# Designing a helical minibinder against a DNA repair methyltransferase

The target is a methylated-DNA--[protein]-cysteine S-methyltransferase from Pseudomonadota, or possibly one domain of it.

Target sequence: MSHQAVIAAPFGKLGIRCSDDMLLGIEFLPASARVTPPRGILDREVCRQLEAYLDDAGFRFDLPLKPEGTEHQRKVRDAMCAIPRGQTLSYGELAAQIGSSARAVGQACGNNPVPVVVPCHRVVGKAGLGGFMHRDDNDALNIKRWLLAHERR

Starting binder, 82 residues: RSRVAREIESLMIQYIVKVSKAASYIRQMLEVIEKRDSGEINKEQFKEQLGKLNRQLKESVKKQAEVLKKTLKAVDKLIAEQ

The target's site combines hydrophobic Ile41, Leu42 and Pro64 with charged residues, including Asp21 and Asp62 in loops and Arg44 and Arg48 on a helix. All structures and effects here come from a computational model's assessment of the interface, not from measurement. Each step alters the parent sequence, meaning the best design so far.

## The first helix and its charged partners

What do E9A and Q14Y do on the binder's first helix? The variant ranks far worse. In the parent, Glu9 forms a salt bridge with target Arg44, while Gln14 lies against target Glu45 and hydrogen-bonds to Arg48. Losing these polar pairings may be the cause, but the variant cannot be placed reliably.

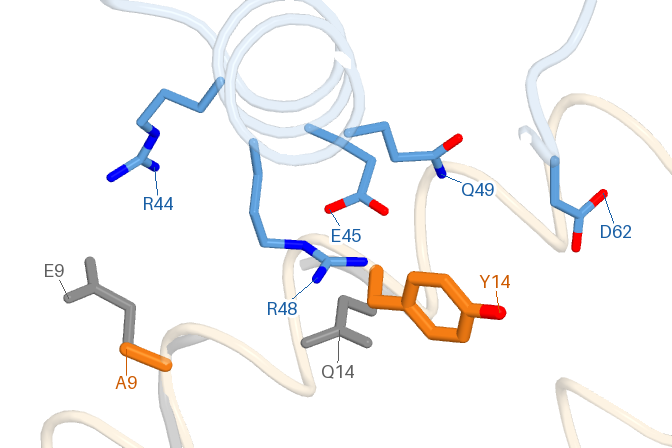
Q14Y and E9A laid onto the parent's pose, with old side chains gray, new ones orange, and target residues, including Arg44, Glu45 and Arg48, blue. Throughout, dashed lines are the polar contacts of just the one model drawn; the discussion ignores those that don't recur across predictions.

How does the binder fare with S10E and K21I? Its rank is essentially unchanged. Ile21 loses lysine's salt bridge to target Asp62 but still rests against Asp62, Leu63 and Pro64, suggesting that nonpolar contact can suffice here. Glu10 gives up only serine's faint touch on target Arg48.

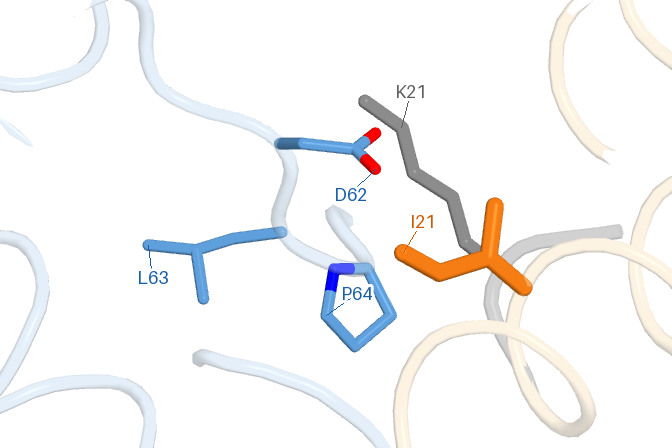
K21I beside target Asp62, Leu63 and Pro64.

What follows from V17L with K21S? By the model, binding becomes far less likely, and no dependable pose emerges. The parent's Val17 nestles among target Leu42, Glu45 and Pro64. Leucine may fit that space poorly, or serine may be too short to replace Lys21 along the target loop.

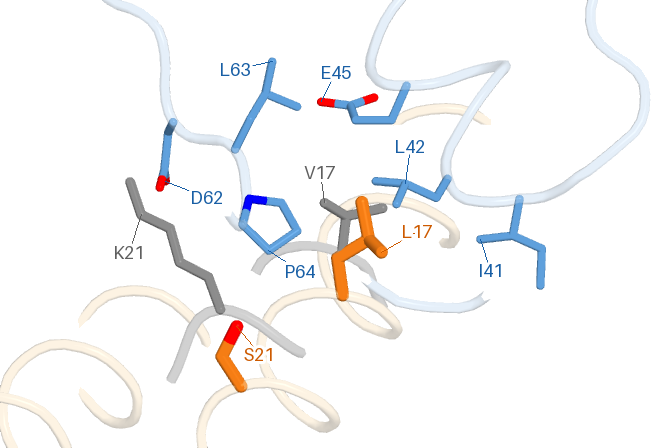
V17L and K21S near target Leu42, Glu45, Asp62 and Pro64.

## Contacts across both helices

What happens when the second helix takes Q45R and K52A? Predicted binding stays about the same. Arg45 gains a salt bridge to target Glu71, while Ala52 loses the one to target Asp78. The two may cancel, or both may matter little.

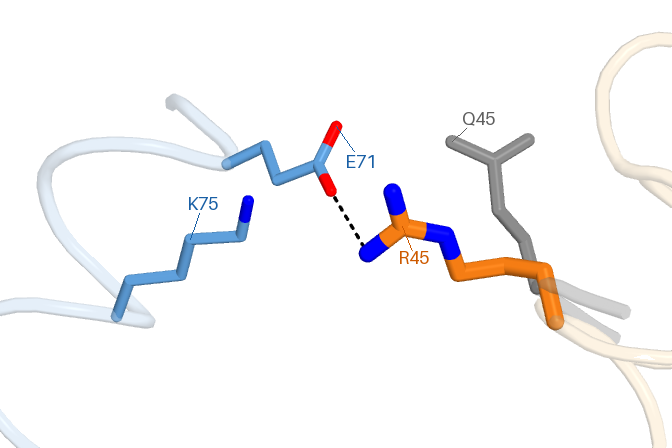
Q45R with target Glu71 and Lys75.

Where do I13N and Q49T leave the design? It ranks about level with the parent. Asn13 touches target Ile41 as isoleucine does, so a polar residue of similar size seems tolerable. Position 49 has no lasting contact either way, and binder Arg27 loses its salt bridge to target Asp21.

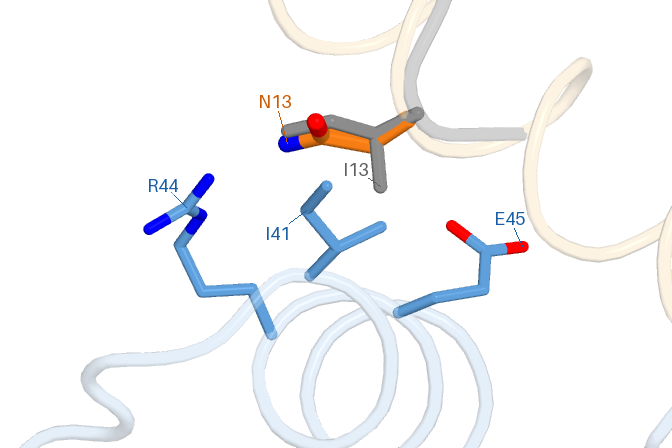
I13N beside target Ile41, Arg44 and Glu45.

What is the effect of S20I and K52R? The variant is predicted to bind much more tightly and becomes the parent sequence. Ser20's hydrogen bond to the backbone of target Asp21 gives way to isoleucine lying against Asp21 and Pro64. Arg52 leaves target Asp78 to rest against Arg74, despite their like charges. Burying more nonpolar surface at position 20 is a plausible reason, though neither substitution is tested alone.

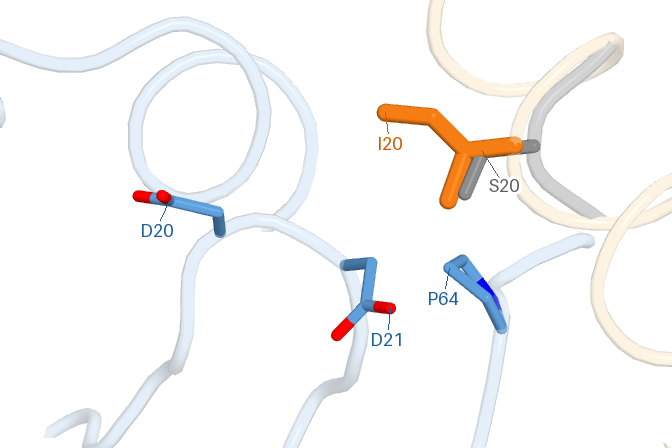
S20I with target Asp20, Asp21 and Pro64.

How do D37S and K63R compare with this parent? They make no appreciable difference to the ranking. Position 37 holds no steady contact, and Arg63 only grazes target Asp62 where lysine forms a salt bridge, so that bridge appears dispensable.

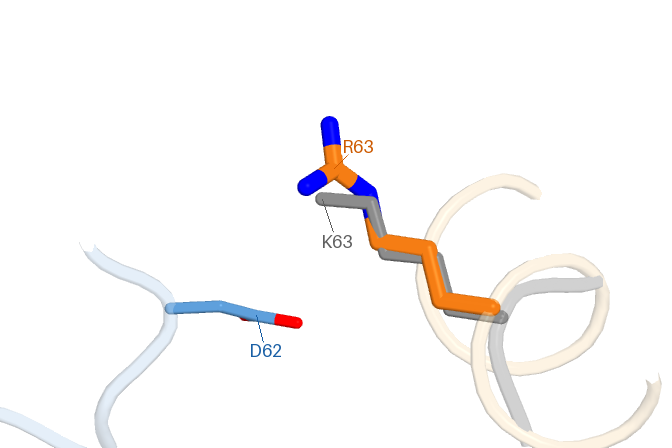
K63R near target Asp62.

## The patch around target Asp21

What comes of I20M with S60N? The design ranks better, and both substitutions are carried forward. Met20 keeps the contact with target Asp21 and reaches Leu42 in place of Pro64. Its longer, flexible chain may suit this patch, a likelier explanation than position 60, which has no stable target partner.

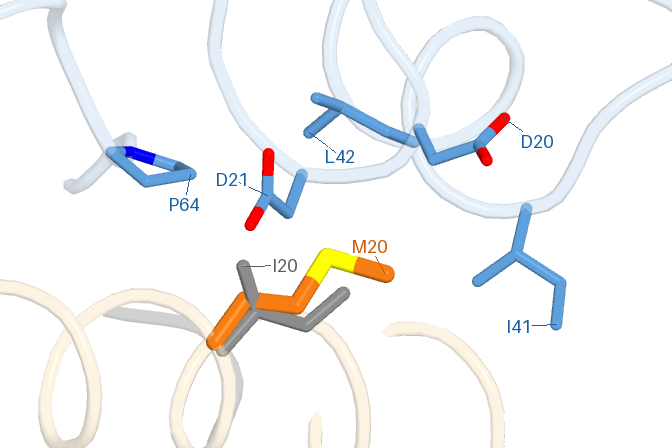
I20M among target Asp21, Leu42 and Pro64.

How does the model judge M20K and R52I? It predicts weaker binding. Lys20 forms a salt bridge with target Asp21 and a hydrogen bond to the backbone of Asp20, but gives up Leu42. Ile52 loses target Arg74, and binder Gln28 parts from target Pro67. The new polar bonds apparently fail to repay the lost packing.

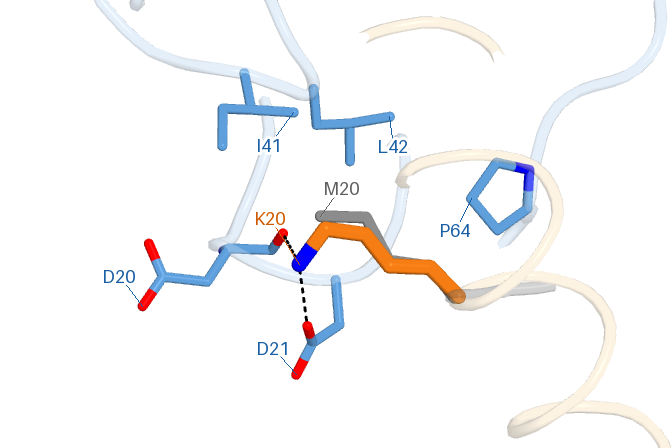
M20K near target Asp20, Asp21 and Leu42.

And M20R together with R52E? This pair ranks far worse. Arg20 hydrogen-bonds to the backbone of target Asp20 without reproducing methionine's packing, while Glu52 finds no steady partner, although its charge complements target Arg74. Either loss could contribute.

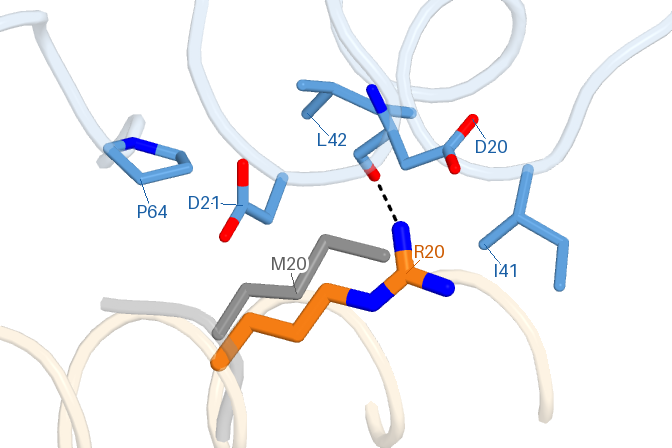
M20R near target Asp20, Asp21 and Leu42.

## Along the first helix

What do I13A and K21Y bring? The variant is far less likely to bind, by the model, and its placement is uncertain. Alanine may be too small to cover target Ile41 and Arg44 as Ile13 does. Tyrosine removes Lys21's charge pairing with target Asp62 and may crowd that loop.

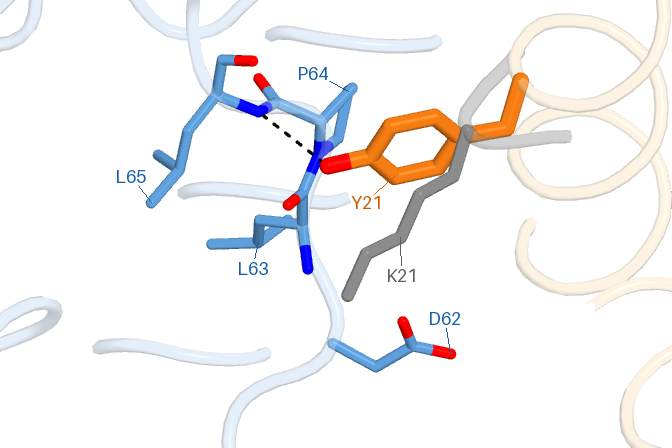
K21Y beside target Asp62, Leu63, Pro64 and Leu65.

What results from I8A and A22G? Predicted binding tightens, and this variant becomes the parent sequence. Neither position touches the target consistently before or after, so the contacts do not explain the gain.

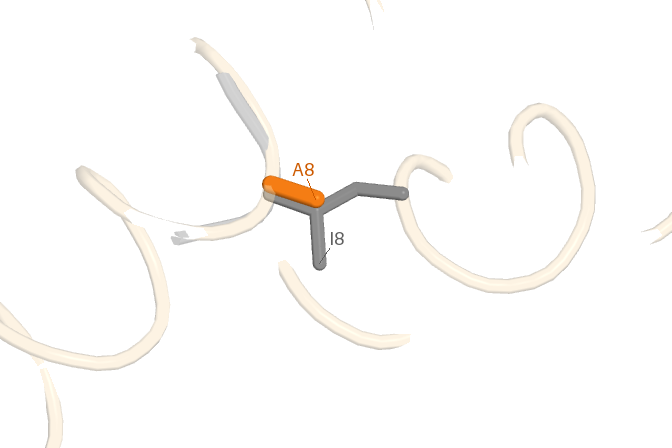
I8A, with no target residue close enough to draw.

How do Q14K and K21N play out? They rank far worse than the parent. Lys14 replaces a hydrogen bond to target Arg48 with a like charge beside it. Asn21 trades the salt bridge to target Asp62 for hydrogen bonds, and binder Val17 loses target Pro64. Repulsion at position 14 is a reasonable suspect, but it is not isolated.

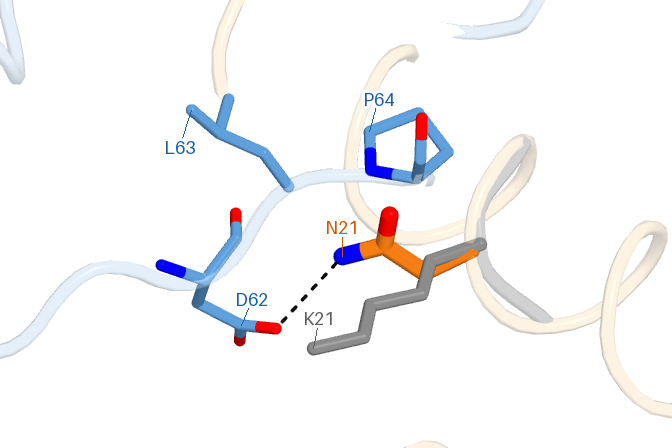
K21N with target Asp62, Leu63 and Pro64.

What about V17A paired with R27Y? Binding is predicted to be much weaker. Ala17 retains target Glu45 but no longer reaches Leu42 or Pro64, and Tyr27 loses the salt bridge to target Asp21. That bridge also disappears in the I13N step without evident cost, which points toward the smaller side chain at 17.

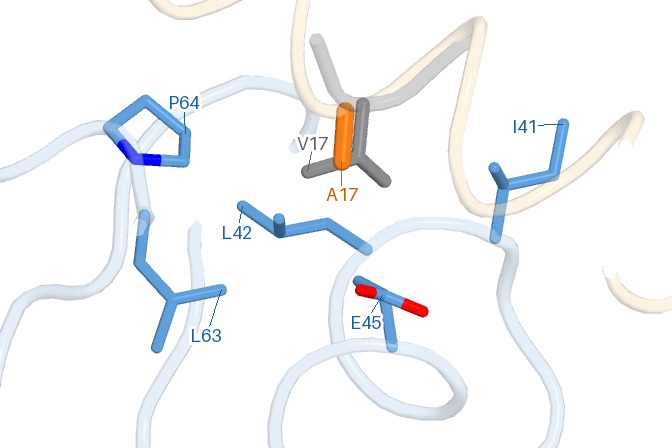
V17A among target Leu42, Glu45 and Pro64.

Where does a variant with M20I and G22A rank? It ranks worse. Ile20 again touches target Pro64 instead of Leu42, and Ala22 has no steady partner. This fits a preference for methionine at 20, although reversing the glycine substitution could also matter.

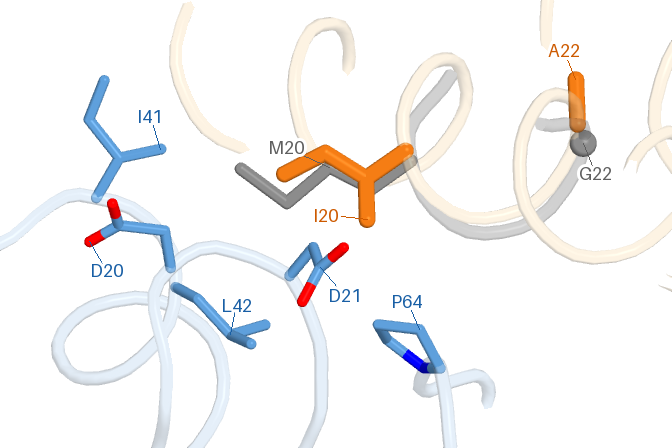
M20I and G22A with target Asp21, Leu42 and Pro64.

## The second helix near target Asp62

What changes with K62R and K63R? The ranking holds about steady. Binder position 62 still lacks a regular contact, while Arg63 keeps the salt bridge to target Asp62 and also comes near the like-charged target Arg60.

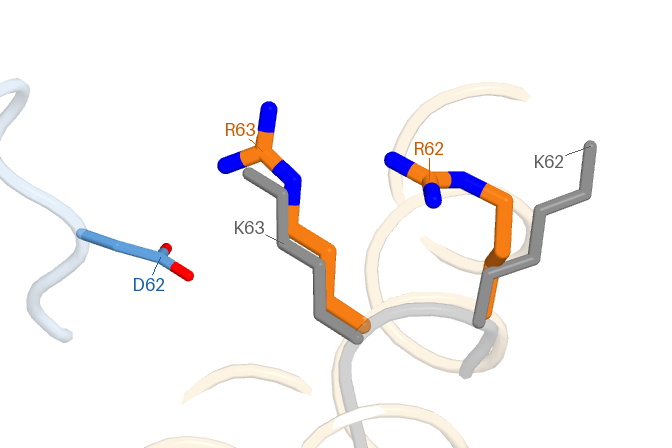
K63R and K62R with target Asp62.

## The whole interface

The best design comes from the I8A and A22G step. It carries I8A, S20M, A22G, K52R and S60N, ranks far better than the start, and has a confidently predicted interface.

Final sequence: RSRVAREAESLMIQYIVKVMKGASYIRQMLEVIEKRDSGEINKEQFKEQLGRLNRQLKENVKKQAEVLKKTLKAVDKLIAEQ

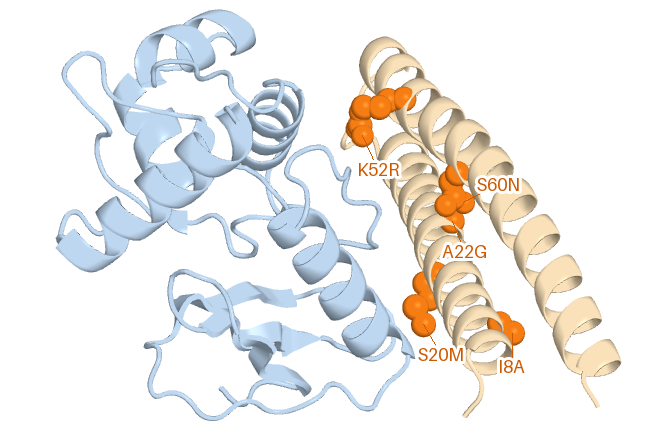
The final complex, with the target pale blue, the binder pale orange and side chains that differ from the start as orange spheres.

The predictions favor a binder whose first helix covers target Ile41, Leu42 and Pro64, using Ile13, Ile16, Val17 and Met20. Position 20 does best with a hydrophobic chain, and position 17 with valine. Position 13 tolerates asparagine, while position 21 accepts lysine or isoleucine against the target's Asp62 loop.

Around this core, the favored design pairs Glu9 with target Arg44 and Gln14 with target Arg48. It also keeps Arg52 against target Arg74, while the second helix's salt bridges seem to count for little.

Because substitutions come in pairs, individual blame is an inference. Still, the predictions argue against a positive charge at 14 or 20, alanine at 9, 13 or 17, leucine at 17, tyrosine at 14 or 21, and short polar side chains at 21.